Mutating a minibinder against apolipoprotein D

Our target is apolipoprotein D from Henosepilachna vigintioctopunctata: MFQYVTVFALFLCGINSQTVHEGNCPDVPVQENFNLRKFAGVWYEAERSYIVFEEDSSCTKHTLTAVSNTKLNVLISLIRQDGQSDLIHGTATLNDKPDEAKFTVDLKLGPRHFSQPTPYFALEVVNNEYASIWSCAQIDPLTYQEFSIILTRSRNPSKETLKKARNVYKRNNISWEEVQKVDQNNC

Our starting binder, a 63-residue miniprotein, is: RPGRTFIIKNQLTKAEGEIRTYRAVVFLEGKPIEVFEIIALDDPFLLYGKSLEVLLDVVRRRQ

This is the structural model for those sequences.
């Protein structure tokens, strides 16, 4: 019976789930001719897979500020289950070419300000409407983990907007059953 | 052979100072196949990246 893990701070409530696949991260195309400055601004989380530090949160908003041609300051605002507001600070830096939407995101989390660089790929961006975000990271040579985030410019996107954003994952064979709607009401 | 997909559900069950105890259940095809008790310091990245690798190695050996 093995009960060992590398040690950290956590949320006291809720059930966390993560999707892990055998194999290698697929090579999925990102947004062509990506424009970081048009991507900047305010996005709301409409739907997402599991993200441990956002569990049971509502009104989740990303404020992205361009600080160079390759770097955004990230501010994530959310409301915890107990009704208190919280802020998460970090950065998103383009990995290579400025028009290739592959970032590394580094958020400062918890009381010790833990950080873990995380892949963050914008598969499709419609700058005034939605962005379909995907992260994929190899855990070891045999397995990878992934998550997805649908960002929208409105807290209450149309059904058509959500259908378009979801289709990005479907046409790229990225699917999982643990996708959650984020509560964007009464914010 | 097609790769398997695991769903790992983790729940905090105890907190004492900086020490956290979690119950993690691994699901395969909707069925629980492993249960872990994880004792760790407070970490928002628990079960992400390298810390997840150790858990998955145990799962693979039992399957």
């Amino acid at each position: 019976m093995f009960q060992y893990v590398t040690v950290f701070a956590l949320f006291l409530c809720g059930i966390n789930s993560q999707t892990v696949h055998e194999g290698n991260c697929p090579d999925v195309p990102v947004q062509e001719n990506f424009n970081l400055r048009k991507f900047a601004g305010v996005w709301y989380e409409a739907e997402r897979s599991y993200i441990v530090f956002e569990e049971d949160s509502s009104c989740t908003k990303h404020t992205l500020t361009a600080v160079s041609n390759t770097k955004l300051n990230v501010l994530i605002s959310l409301i915890r289950q107990d009704g208190q507001s919280d802020l998460i600070h970090g950065t998103a830096t383009l990995n290579d070419k400025p028009d290739e939407a592959k970032f590394t995101v580094d958020l400062k989390l918890g009381p010790r300000h833990f950080s873990q660089p995380t892949p963050y790929f914008a598969l499709e961006v419609v700058n005034n409407e939605y962005a379909s975000i995907w992260s994929c990271a190899q855990i070891d040579p045999l397995t990878y983990q992934e998550f997805s985030i649908i960002l929208t410019r409105s807290r209450n996107p149309s059904k058509e907007t959500l259908k378009k954003a979801r289709n990005v994952y479907k046409r790229n064979n990225i699917s999982w059953e643990e996708v959650q709607k984020v509560d964007q009401n009464n914010c | 052979r097609p790769g398997r997909t695991f769903i790992i559900k983790n729940q905090l069950t105890k907190a004492e100072g900086e020490i956290r105890t979690y119950r993690a259940v691994v699901f395969l095809e909707g069925k629980p196949i492993e249960v872990f008790e994880i004792i760790a310091l407070d970490d928002p990245f628990l079960l992400y990246g390298k810390s997840l690798e150790v858990l998955l190695d145990v799962v693979r050996r039992r399957q």

Every structure here is computed, and every effect on binding is a prediction drawn from those models, not a measurement.

Design 1. With the starting binder as our baseline, we make R4F, E53F and L56H. The binder's loop residue R4 forms a salt bridge and backbone hydrogen bonds with target E22. On the helix, E53 sits against the like-charged target D140, and L56 rests on target V20 and T143. The prediction is a regression from the baseline. The model cannot place this variant reliably. Losing the salt bridge or the leucine contact could outweigh any relief of repulsion, but we cannot separate the mutations.

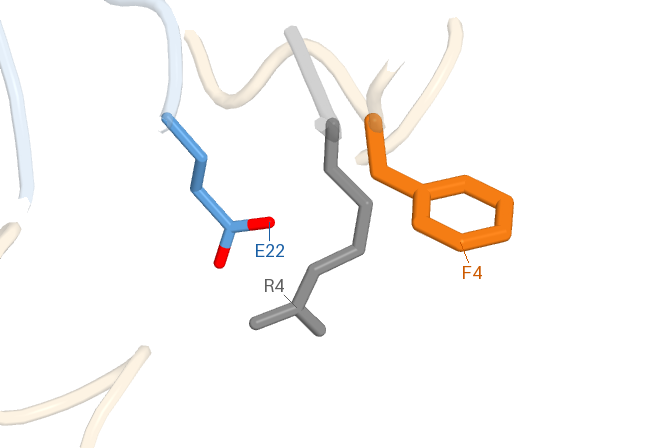
R4F beside target E22, with the variant overlaid on the baseline pose; old side chains are gray, new ones orange and target residues blue. Only one of the repeated predictions is pictured each time, with dashes for its possible hydrogen bonds; the discussion ignores those that don't recur across predictions.

Design 2. Next is T5D, in the binder's first strand, where the threonine touches and hydrogen-bonds to target H21. Predicted affinity worsens. No dependable pose emerges. Aspartate favors strands less than threonine does and adds a charge, either of which may disturb this contact.

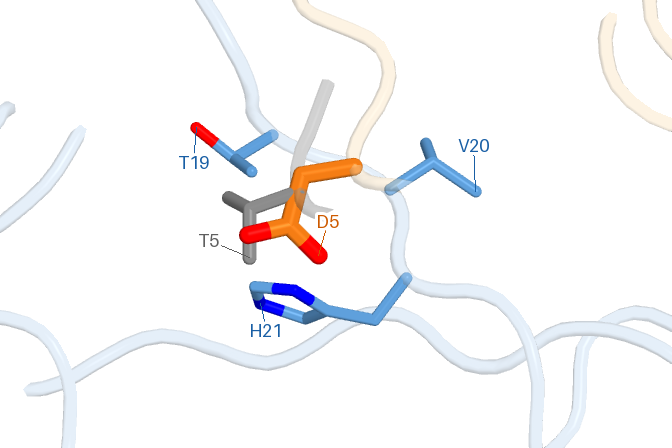
T5D with target T19, V20 and H21.

Design 3. Now we combine N10T, E18R and L41S. In the first strand, N10 pairs its backbone with target N16; loop residue E18 forms a salt bridge with target R112; and L41, in the third strand, grazes target A9. Bearing these substitutions, the binder is predicted to bind less strongly. Its placement becomes uncertain. Turning a salt bridge into facing arginines is a plausible cost, though E18R is not tested alone.

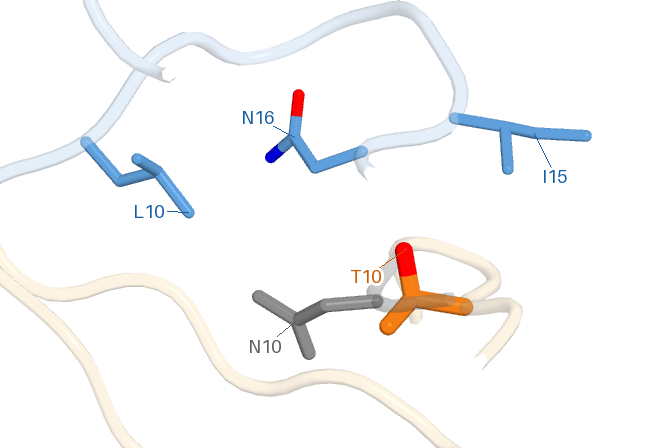
N10T near target L10, I15 and N16, with the variant overlaid on the baseline pose.

Design 4. Take P44M, at the start of the binder's helix, where the proline lies against target L109 and F114. We get essentially no predicted change from the baseline, and leave it behind. The pose shifts, the methionine finds no lasting partner, and binder Y48 leaves target Q116. The proline's contacts therefore seem dispensable.

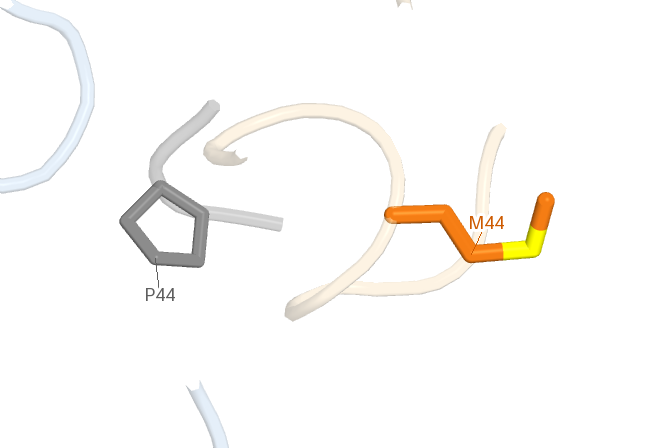
P44M, with the baseline binder overlaid on the new pose and no target residue near enough to draw.

Design 5. We turn to Y22E, in the binder's second strand, where the tyrosine has no consistent contact with the target. Predicted affinity worsens sharply. The model no longer settles on a pose. Interface contacts do not explain this; perhaps the aromatic ring supports the binder's own fold in a way glutamate cannot.

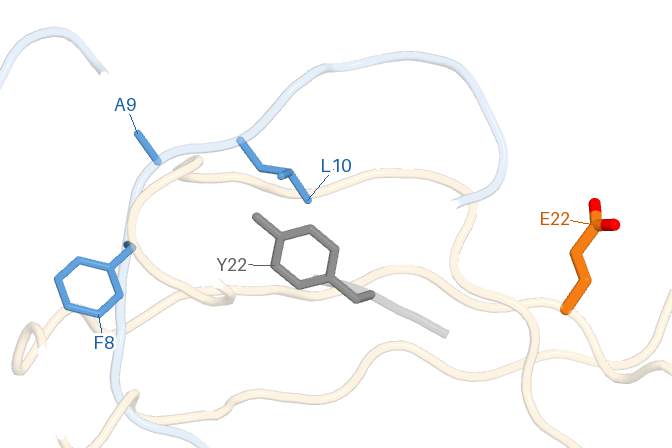
Y22E near target F8, A9 and L10, with the variant overlaid on the baseline pose.

Design 6. F36M changes a residue in the binder's third strand that also lacks a regular target partner. With this substitution, the binder is expected to bind about as strongly, so the baseline stays. Methionine makes no lasting contact either, but the pose moves. Binder Y48 trades target Q116 for Q18, binder E18 loses its salt bridge to target R112, and binder E53 escapes target D140. These gains and losses may roughly cancel.

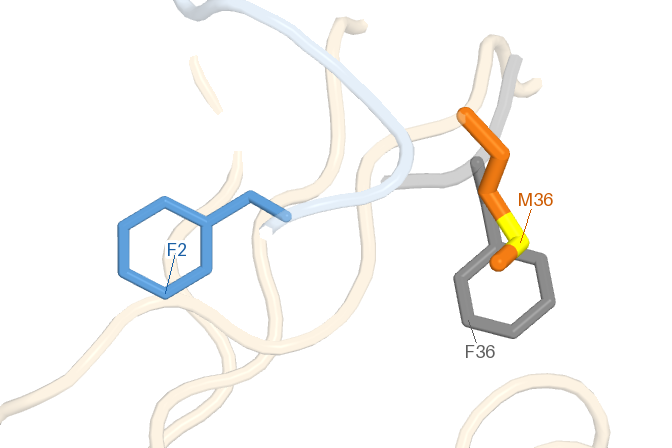
F36M with target F2.

Design 7. We return to the helix with P44K, again replacing the proline that meets target L109 and F114. The model predicts a step down from the baseline. It offers no trustworthy pose. Since methionine is tolerated here, the likelier trouble is lysine's charge beside a hydrophobic patch, rather than the missing proline.

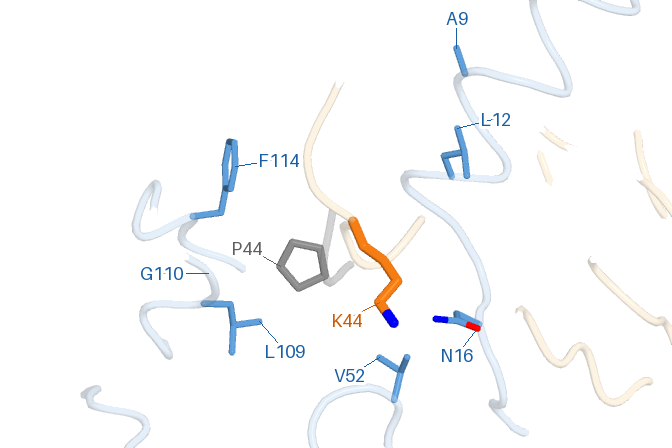
P44K among target A9, L12, N16, V52, L109, G110 and F114.

Design 8. Here we make F6W, I7T and D42N. In the first strand, F6 pairs its backbone with target V20 and leans on target E22, while I7 touches target T19 and E178. Loop residue D42 only brushes target F114. Affinity is predicted to fall. The complex cannot be modeled with confidence. Tryptophan might crowd the paired strands, but this design cannot single out a cause.

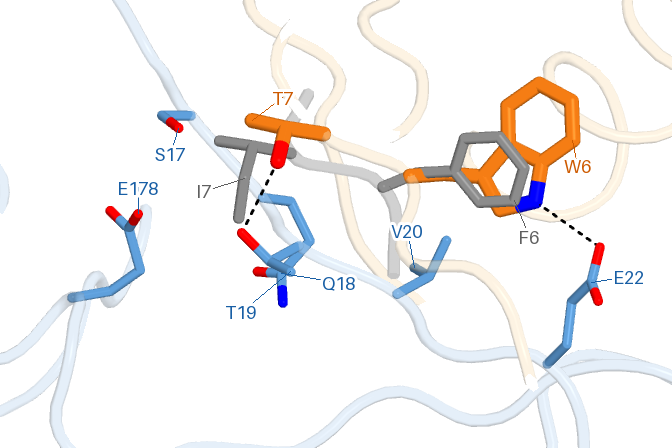
F6W and I7T with target S17, Q18, T19, V20, E22 and E178.

Design 9. K9L replaces a first-strand lysine that lies across target I15 and S17. Carrying this substitution, the binder is predicted to bind far less strongly. We have no reliable pose to inspect. Leucine is shorter, branched and uncharged, so reach or positive charge may matter here, although the contacts do not tell us which.

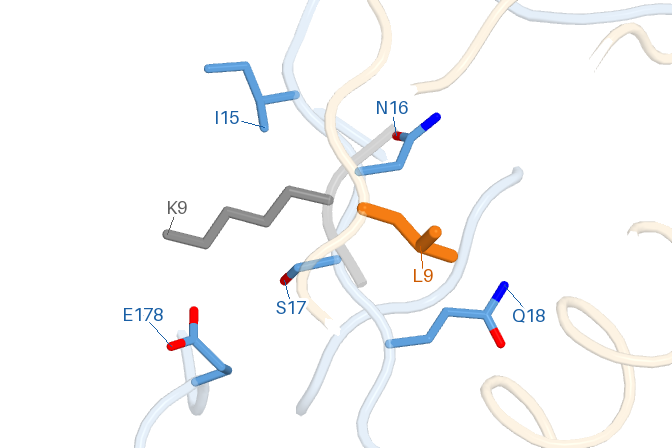
K9L near target I15, N16, S17, Q18 and E178, with the variant overlaid on the baseline pose.

Design 10. Next door we try N10A, at the binder residue whose backbone pairs with target N16. This comes out as a predicted regression from the baseline. Again the placement is unresolved. Alanine can make the same backbone hydrogen bonds, so the side chain seems to matter too, perhaps by offering a polar group of suitable shape.

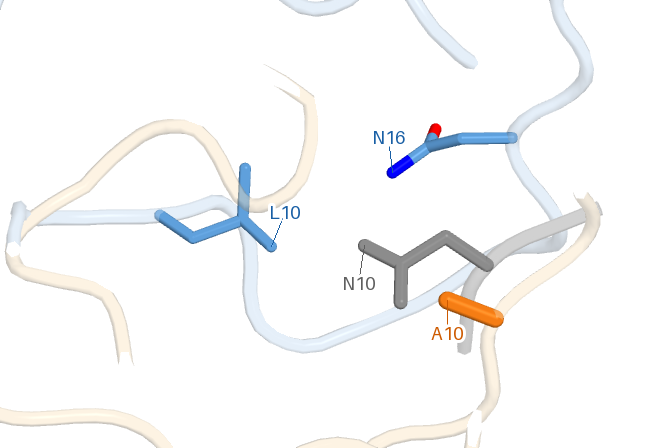
N10A near target L10 and N16, with the variant overlaid on the baseline pose.

Design 11. Consider V35E, in the binder's third strand, where valine makes no sustained contact with the target. Predicted affinity improves greatly, and this becomes the baseline. The glutamate has no steady partner either, but the pose shifts. Binder I8 now rests on target Q18, while binder N10 gains hydrogen bonding to target N16 and binder L47 settles against that same asparagine. The binder's E18, Y48 and L52 give up target R112, Q116 and I139, respectively. The benefit appears indirect, perhaps through a better seating along the target's strand, and the contacts do not show why glutamate prompts it.

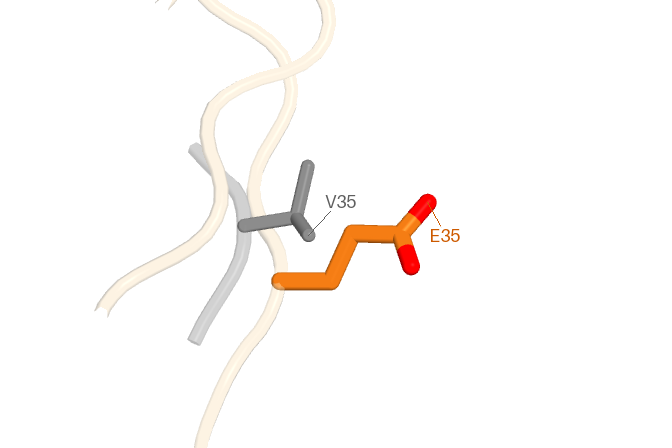
V35E, with no target residue near enough to draw.

Design 12. On top of V35E we add I7T, N10D and F36H. Binder I7 touches target T19, N10 hydrogen-bonds to target N16 through both backbone and side chain, and F36 has no regular target partner. With these substitutions, the binder is predicted to bind more strongly, and we carry all three forward. T7 now hydrogen-bonds to target T19. D10 keeps the backbone pairing and lies against target N16, without the side-chain hydrogen bonds, while H36 makes no lasting contact. A hydroxyl suits a neighboring threonine, but I7T also appears in design 8, which fares worse, so the credit belongs to the combination.

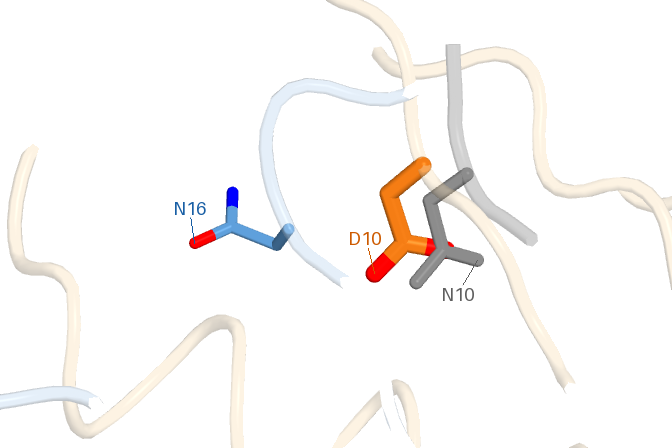
N10D with target N16.

Design 13. Now comes F6L, where the binder's phenylalanine pairs with the backbone of target V20 and touches target E22. We see about the same predicted binding as the baseline, which we keep. Leucine preserves both interactions, and binder V59 picks up target L142. This position apparently needs no aromatic ring, as we might expect when the hydrogen bonding comes from the backbone.

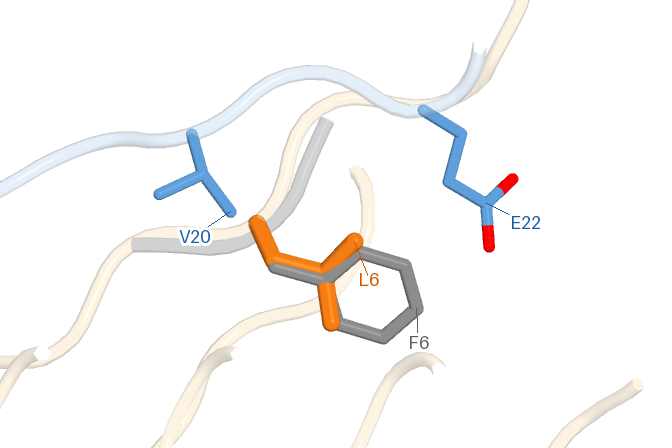
F6L with target V20 and E22.

Design 14. S51G removes a side chain on the binder's helix that only skims target Q18. Predicted affinity is maintained, and we do not adopt the mutation. Glycine stays in the same faint contact, which suggests that the serine hydroxyl contributes little.

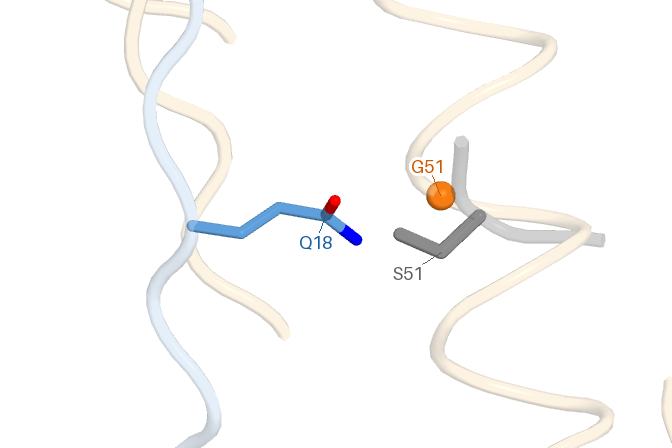
S51G with target Q18.

Design 15. We combine D10Y, Y48T and R60N. Binder D10 pairs with target N16. On the helix, Y48 lies against target Q18 and V52, hydrogen-bonds to target Q145 and shares a backbone hydrogen bond with that Q18; R60 forms a salt bridge with target D140. So mutated, the binder is expected to bind less strongly. Y10 keeps the strand pairing, but T48 retains only the backbone bond, and N60 merely grazes target D140 and L142. Binder L55 gains target T19, while binder L47 loses target N16. The shorter helix side chains probably give up useful packing and charge pairing, though no mutation is isolated.

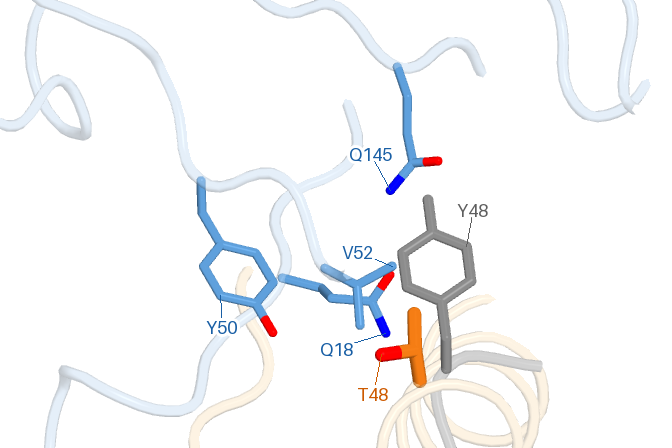
Y48T with target Q18, Y50, V52 and Q145.

Design 16. Here D10Y comes with S51T and L52S. Binder D10 pairs with target N16; on the helix, S51 brushes target Q18, and L52 lightly meets target Q18, V20, I139 and Q145. The prediction is a decline from the baseline. Y10 keeps its pairing and also reaches target S17, and both T51 and S52 hydrogen-bond to target Q18. Yet binder Y48 loses its backbone bond to that glutamine, and binder L47 again leaves target N16. New hydrogen bonds may simply displace existing interactions. D10Y is common to this design and the previous one, making it a suspect without proving it responsible.

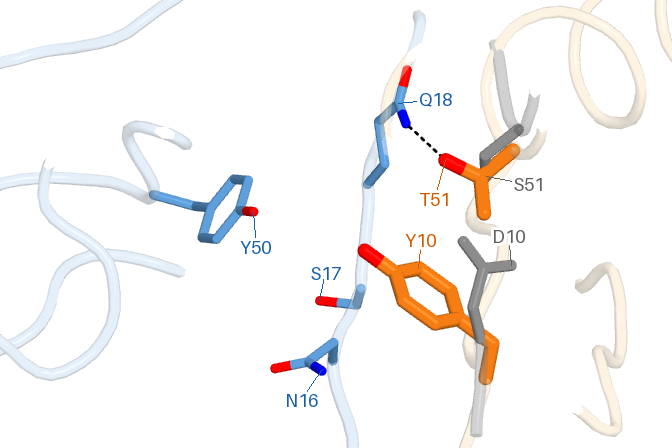
D10Y and S51T with target N16, S17, Q18 and Y50.

The best overall is design 12, which carries I7T, N10D, V35E and F36H, has a confidently modeled interface and is predicted to bind far better than the start: RPGRTFTIKDQLTKAEGEIRTYRAVVFLEGKPIEEHEIIALDDPFLLYGKSLEVLLDVVRRRQ

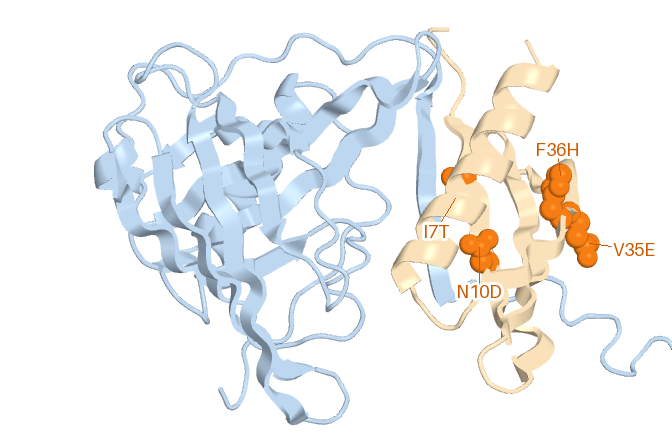
The final complex, with the target pale blue, the binder pale orange and side chains that differ from the start as orange spheres.

So what does this target want? The predictions favor a binder strand whose positions 4, 6, 8 and 10 pair by backbone with target E22, V20, Q18 and N16. Along it, the best design has R4 for a salt bridge to target E22, and threonines at 5 and 7 for hydrogen bonds to target H21 and T19. Position 6 accepts phenylalanine or leucine, position 9 prefers lysine to leucine, and position 10 does best with a compact polar residue, asparagine or aspartate.

Beside the strand, the models favor a largely hydrophobic helix face. Binder F45 covers target V52, F53 and L109; binder L47, L55, L56 and V59 meet target N16, Q18, V20, I139 and T143; and binder Y48 supplies both a ring for packing and a hydrogen bond to target Q145. At the edges, binder D43 and R60 pair with target R112 and D140, and binder Q63 hydrogen-bonds to target E22.

The predictions argue against the binder mutations T5D, K9L, N10A, Y22E and P44K and, less certainly, against tyrosine at 10 or shrinking Y48, L52 and R60. They also reward attention beyond the contacts: V35E, the largest predicted gain, has no steady target partner at all.